Q: The target is an antirestriction protein from Gilvimarinus: MQSNAAEVQPVTAEAVPTEERVDTLPSFFPSCYLEFELMVFDVARTISKTYQGVSGYWQFYRLSNGGFYMAPHCDGEFEVTIPFGNGFRGSLSADAFGVAVTLYAYCFIAEKFQDADLADHYARLYDYMSDHKEAGSIWQAID

The starting design is a 73-residue minibinder: MPEFESLEEIIESLEEYQEELVANGASPELLQQMEAVIDRVKRLAAAGDPDYGDHPDAKLRYVWGERLVEEAR

Computed backbone of the complex, before any changes:
Amino acid sequence: MQSNAAEVQPVTAEAVPTEERVDTLPSFFPSCYLEFELMVFDVARTISKTYQGVSGYWQFYRLSNGGFYMAPHCDGEFEVTIPFGNGFRGSLSADAFGVAVTLYAYCFIAEKFQDADLADHYARLYDYMSDHKEAGSIWQAID
Amino acid sequence: MPEFESLEEIIESLEEYQEELVANGASPELLQQMEAVIDRVKRLAAAGDPDYGDHPDAKLRYVWGERLVEEAR
């Protein structure tokens, strides 16, 4: 059995079943889950004109490394323009959009709440993103 | 959880909870949290979802709103 971290199992994402949603977000973020979710929606609206909130449902995902992200539950792509950073412009799938938005939300909420657990969540989602099939585009958006 | 016939009923129930928080002098942070809960249901209603009271996201927000009030009591 190799113990090399480079050969570790890929981080996987599992959709949270509908009946588990009510307790999932509070369990990940006991003191700020409402502020976190609000930040996710604010970031989404800020970085994408294509996101109009019409798909009212965001799927929650648990990561096998203990992380979390959420993404619009739709098949569309989102036009992204990052106004407060590197100037990225491009398209992301709904899933990649959710990863990028959630990474930004972790950064912004961590500044507001000074919570070490949020930095850990950023790192866990970053590890998931690094093997994502859209990793290049996500990196360009969040760099 | 009560049976609701529309998203508007859920919003009204949450707004009653918000009024209770205001009357009890809830912190600005708690009031902001309740406003976030209400705003999300309002956005779902604006999207025209036809399955109002069975909407899993609206039910979820009602439960969260109820918990906010219970924490303040």

How does it sit on the target?

A: It uses its second and third helices. On helix 2, Gln33 hydrogen-bonds to target Glu35, Arg40 lies against target Phe41, and Arg43 is near target Arg45. On helix 3, Leu60, Val63, Trp64 and Leu68 make nonpolar contacts, while Asp57, Arg61 and Arg67 form salt bridges with the target's Arg21, Glu37 and Asp23, respectively. All structures and outcomes here are computed, not measured.

Q: How does the first round, L60I, W64R and R67H, stack up against the parent sequence?

A: Far behind it in predicted binding. In the parent, Leu60 rests on target Arg21 and Val22, Trp64 covers a largely nonpolar patch, and Arg67 pairs with target Asp23. The variant has no reliable placement, so the blame cannot be divided.

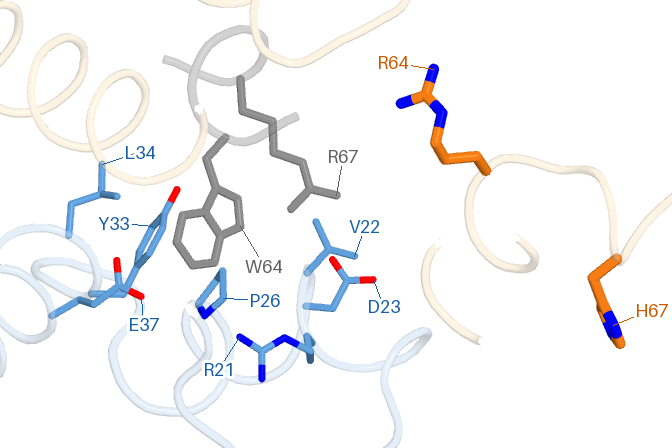
W64R and R67H are laid onto the parent's pose near target Val22, Asp23 and Tyr33, with old side chains gray, new ones orange and target residues blue. Only one of the repeated predictions is pictured each time, with dashes for its possible hydrogen bonds; a bond that most other predictions lack is treated as absent in the text.

Q: I only want changes that improve binding. Does W64L qualify?

A: It doesn't; predicted binding falls sharply. Binder Trp64 touches the target's Leu25, Pro26, Tyr33, Leu34 and Glu37, and hydrogen-bonds to the backbone of target Val22. With leucine, no convincing complex emerges. It is smaller and lacks the ring NH, which suggests that hydrophobicity alone is not enough here.

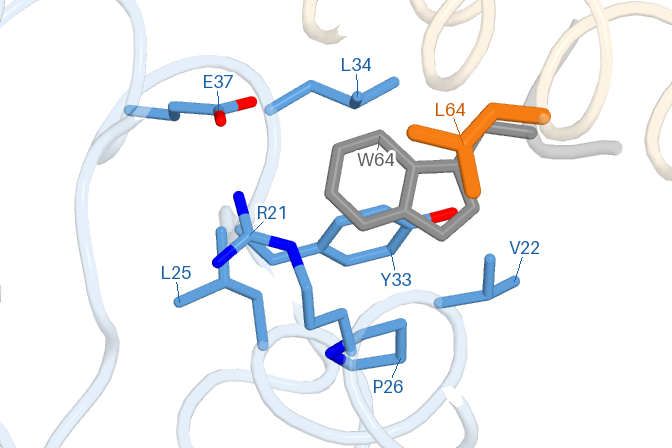
W64L is shown among target Val22, Leu25, Pro26, Tyr33 and Leu34.

Q: With A36P and L68D, does the design bind less or more avidly?

A: Much less avidly, by prediction, and its position becomes uncertain. In the parent, Ala36 grazes target Leu38 and Leu68 leans on target Leu34. Proline may disrupt helix 2, and aspartate puts charge beside a nonpolar residue; either could be responsible.

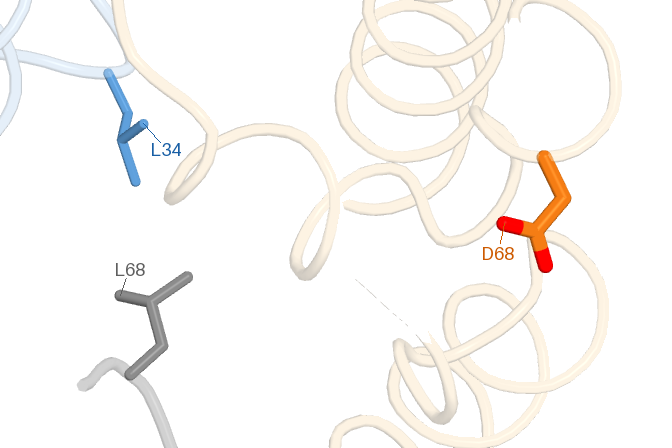
L68D is laid onto the parent's pose beside target Leu34.

Q: Does R40N make the binder less effective?

A: Yes, it is predicted to bind less well. Binder Arg40 lies along target Phe41 and hydrogen-bonds to the backbone of target Gly56. Asparagine only brushes target Leu38, probably because it is too short to reach the old partners.

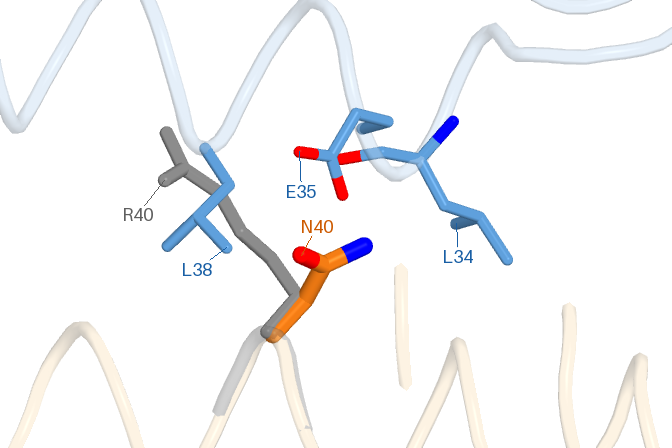
R40N is shown near target Leu34, Glu35 and Leu38, with the old binder laid onto the new pose.

Q: Where do R40Y, D57E and R67W together stand against the parent sequence?

A: Far behind it in the predictions. They alter the residues that bond to the target's Gly56 backbone, Arg21 and Asp23. Glutamate keeps its charge, whereas both arginines become bulky neutral rings. Lost polar contacts are a plausible cause, but there is no dependable structure to check.

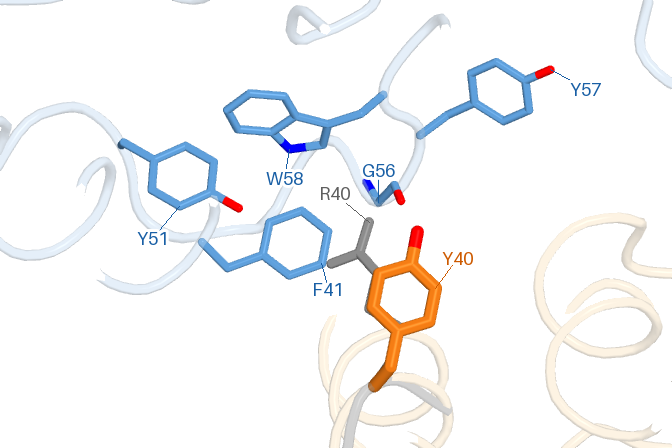
R40Y is laid onto the parent's pose near target Phe41, Gly56 and Tyr57.

Q: Does Q33R qualify as an improvement?

A: It qualifies; predicted binding goes up. Binder Gln33 touches target Leu34 and hydrogen-bonds to target Glu35. Arginine keeps the first contact, lies against the glutamate and forms a salt bridge with it, so complementary charge likely explains the gain. This variant becomes the parent sequence.

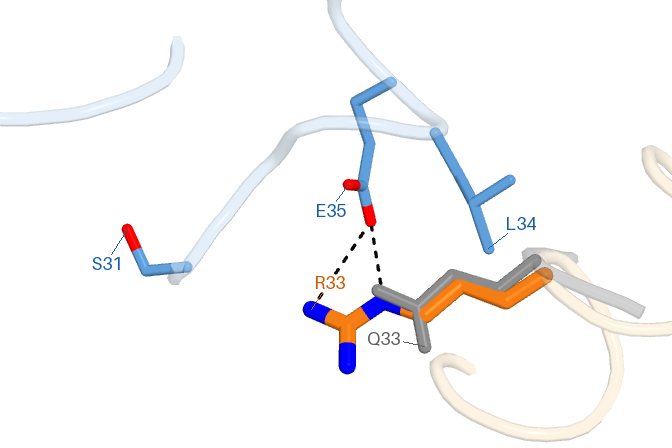
Q33R is shown with target Ser31, Leu34 and Glu35.

Q: Is binding less or more avid with L60Y and R61D?

A: Far less avid, as modelled, with no settled binding position. Tyrosine may crowd the spot where binder Leu60 meets target Arg21 and Val22. Aspartate replaces the binder's salt bridge to target Glu37 with a potentially repelling charge. This round cannot separate the two.

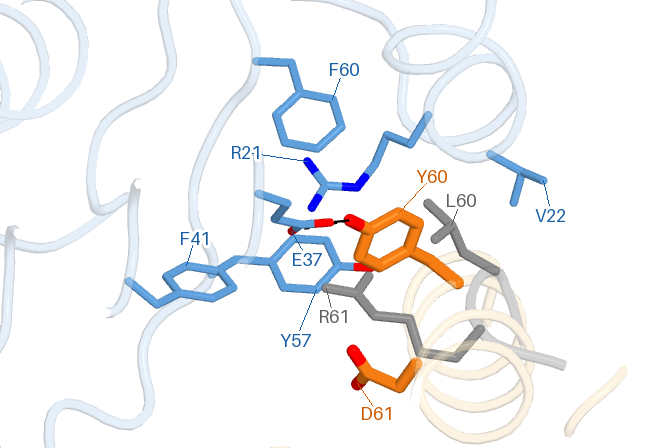
L60Y and R61D are shown near target Arg21, Val22 and Glu37.

Q: Do R40V, L60I and W64V leave the binder less effective?

A: Yes, much less effective in the prediction, which cannot place it reliably. Valine probably cannot match the reach of binder Arg40 toward target Gly56, or the breadth of binder Trp64. All three new residues also branch near the backbone, which helices tend to disfavor.

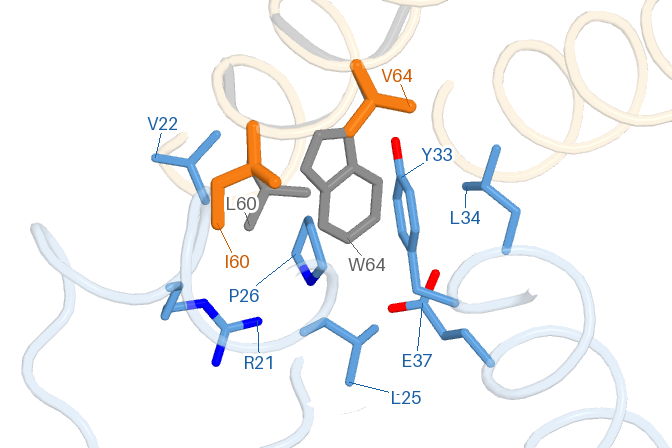
W64V and L60I are laid onto the parent's pose near target Arg21, Val22 and Tyr33.

Q: How does R61Y compare with the parent sequence?

A: Roughly level in predicted binding. Binder Arg61 pairs with target Glu37 but sits near the like charge of target Arg21. Tyrosine avoids that repulsion, resting against the glutamate and hydrogen-bonding to it, while binder Arg40 loses its bond to target Gly56. Gains and losses may cancel, and the parent keeps Arg61.

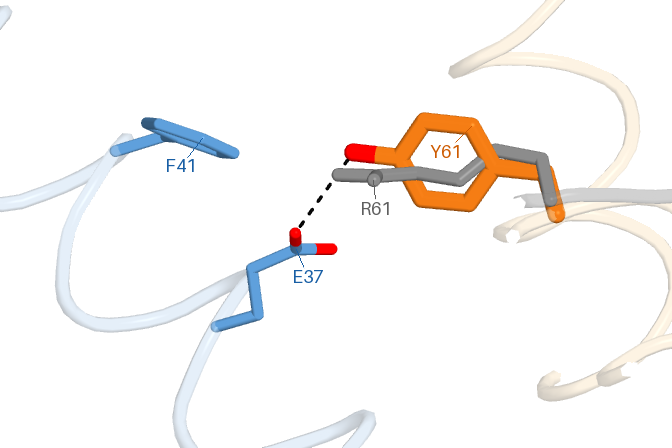
R61Y is shown beside target Glu37 and Phe41.

Q: Does combining L60M, R61Y and W64L earn a place?

A: It doesn't; computed binding drops steeply. Binder Met60 retains contact with target Arg21 and Val22, and Tyr61 again bonds to target Glu37. Leu64, however, reaches only target Val22 and Tyr33, without the backbone hydrogen bond. The binder's Arg40 bond and some Arg33 packing also go. W64L is the likeliest cause, given its effect alone.

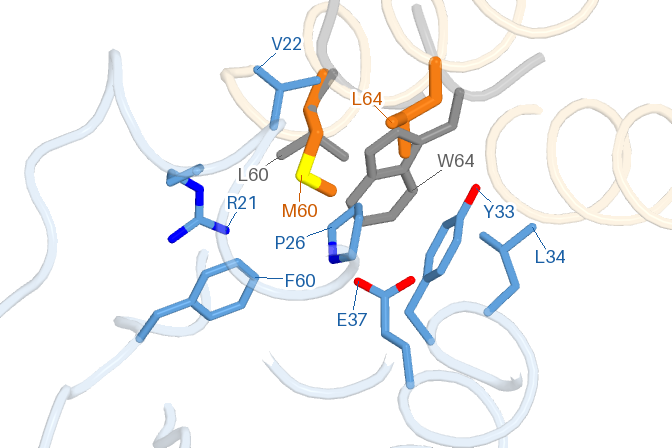
W64L and L60M are shown with target Arg21, Val22, Tyr33 and Phe60.

Q: Does the W64Y variant bind less or more avidly?

A: Less avidly, according to the prediction. Tyrosine holds on to target Tyr33 and Leu34 but gives up the target's Leu25, Pro26, Glu37 and Val22 backbone. Elsewhere, contacts shift toward target Tyr57, and binder Arg40 loses its hydrogen bond. A smaller aromatic ring seems only a partial substitute.

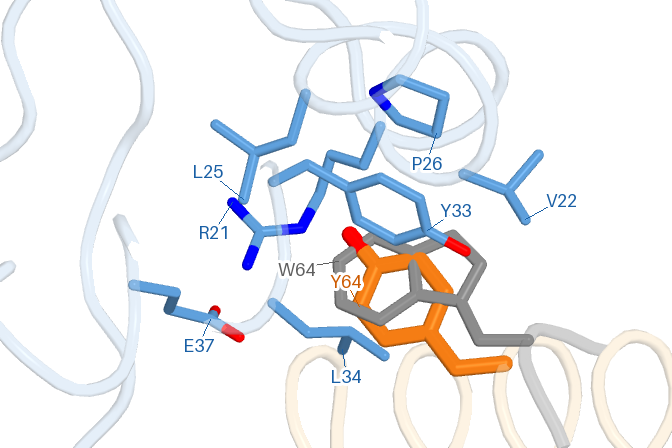
W64Y is shown among target Val22, Pro26, Tyr33 and Leu34.

Q: Do D49R, W64H and R67M render the binder less effective?

A: Yes, predicted binding is far weaker, and the arrangement is unresolved. Asp49, in a binder loop, only skims target Ser55 and Gly56. Shrinking binder Trp64 and removing the charge that pairs with target Asp23 look more consequential, though neither is isolated here.

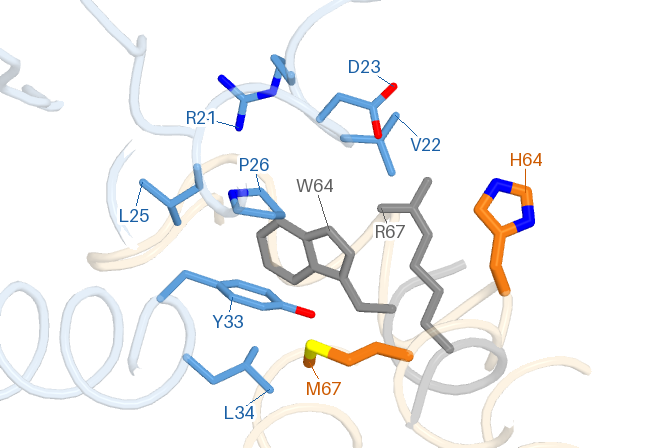
W64H and R67M are laid onto the parent's pose near target Val22, Asp23 and Tyr33.

Q: How does W64D stack up?

A: Far behind the parent sequence in modelled binding, with no trustworthy complex. Aspartate is short and charged, so it presumably leaves target Leu25, Pro26 and Leu34 uncovered, and it may repel target Glu37.

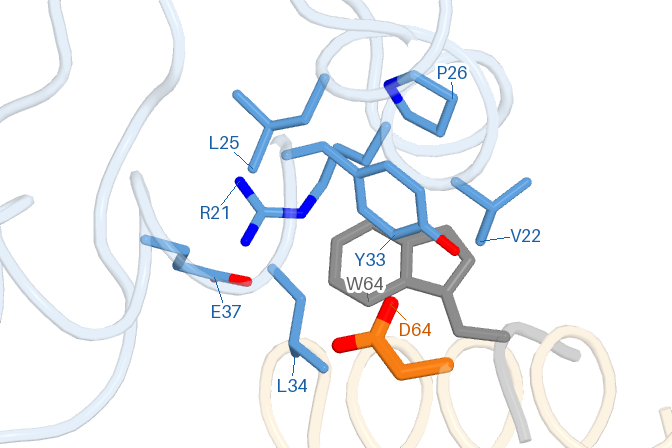
W64D is shown with target Leu25, Pro26, Leu34 and Glu37.

Q: Do A36I and E70K qualify?

A: They do; predicted binding rises. Where binder Ala36 hardly reaches target Leu38, isoleucine settles against both that residue and target Leu34, although binder Pro56 slips off target Thr18. Binder position 70 has no lasting target contact before or after. The added nonpolar packing is thus the likelier explanation, though the changes are not separated. Both enter the parent sequence.

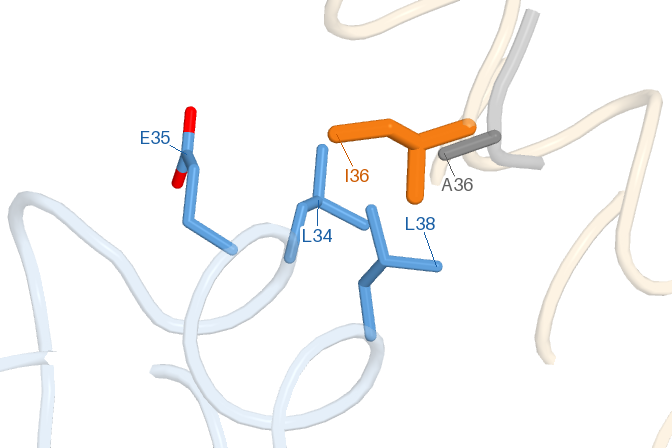
A36I is shown beside target Leu34, Glu35 and Leu38.

Q: With S6T, R43E and L60M, is binding less or more avid?

A: More avid, by prediction. Binder Arg43 faces a like charge in target Arg45, and glutamate turns that into a salt bridge. Binder Met60 keeps target Arg21 and Val22 and extends to target Phe60, while binder Arg61 is no longer close to target Arg21. Position 6, in a binder loop, stays out of steady contact. Charge pairing and packing may both contribute, and all three changes carry forward.

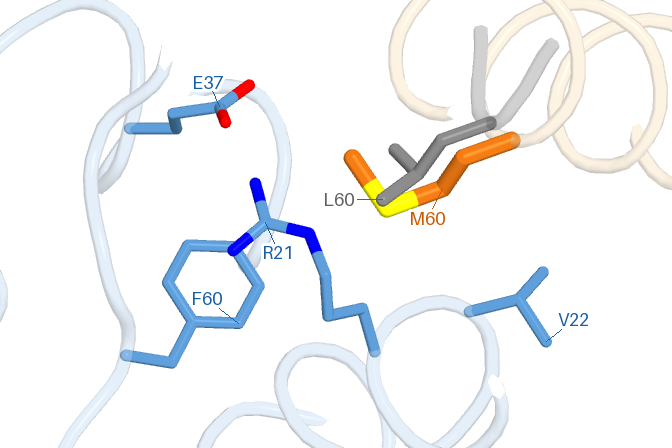
L60M is shown with target Arg21, Val22 and Phe60.

Q: Do E15K and W64L make the binder less effective?

A: Yes, binding is expected to weaken. Position 15, on the binder's first helix, makes no consistent target contact either way. Leu64 again meets only target Val22 and Tyr33, so losing tryptophan's broad coverage and hydrogen bond probably accounts for the decline. Neither change is kept.

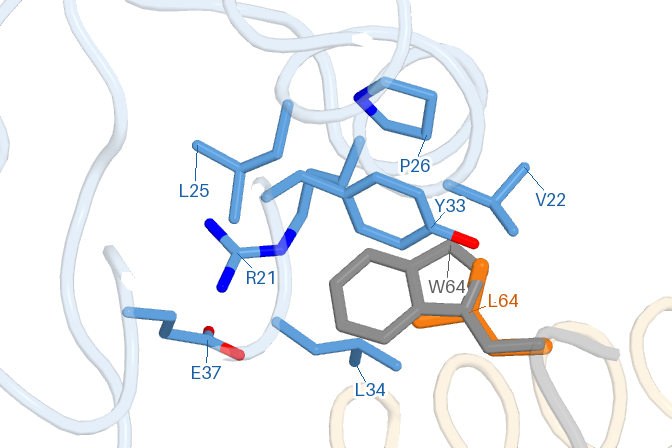
W64L is shown near target Val22, Leu25, Tyr33 and Glu37.

Q: Which design is best overall?

A: The one carrying S6T, Q33R, A36I, R43E, L60M and E70K: MPEFETLEEIIESLEEYQEELVANGASPELLQRMEIVIDRVKELAAAGDPDYGDHPDAKMRYVWGERLVKEAR

It is predicted to bind far better than the starting design, with a confidently modelled interface.

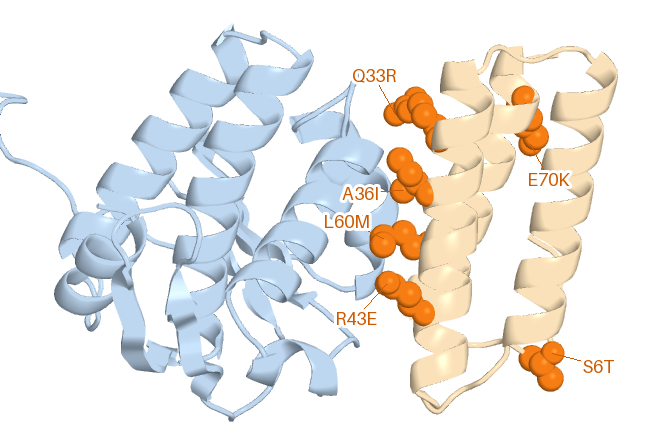
The whole final complex shows the target in pale blue, the binder in pale orange and side chains that differ from the start as orange spheres.

Q: What does this target want from a binder?

A: The predictions favor tryptophan at binder position 64, covering the patch around target Tyr33 and bonding to the backbone of target Val22. They also favor arginine at 40, long enough to reach target Phe41 and Gly56.

Around these, they favor complementary charges: binder Arg33 with target Glu35 and, on evidence from combined changes, binder Glu43 with target Arg45. The binder's Asp57, Arg61 and Arg67 salt bridges remain, though tyrosine serves about as well at 61. Nonpolar side chains appear to suit binder positions 36, 60 and 68, with isoleucine reaching target Leu38, methionine target Phe60 and leucine target Leu34, although none is examined alone.

The predictions argue against shrinking binder positions 64 or 40 and, less certainly, against proline within helix 2 or aspartate facing target Glu37 or Leu34.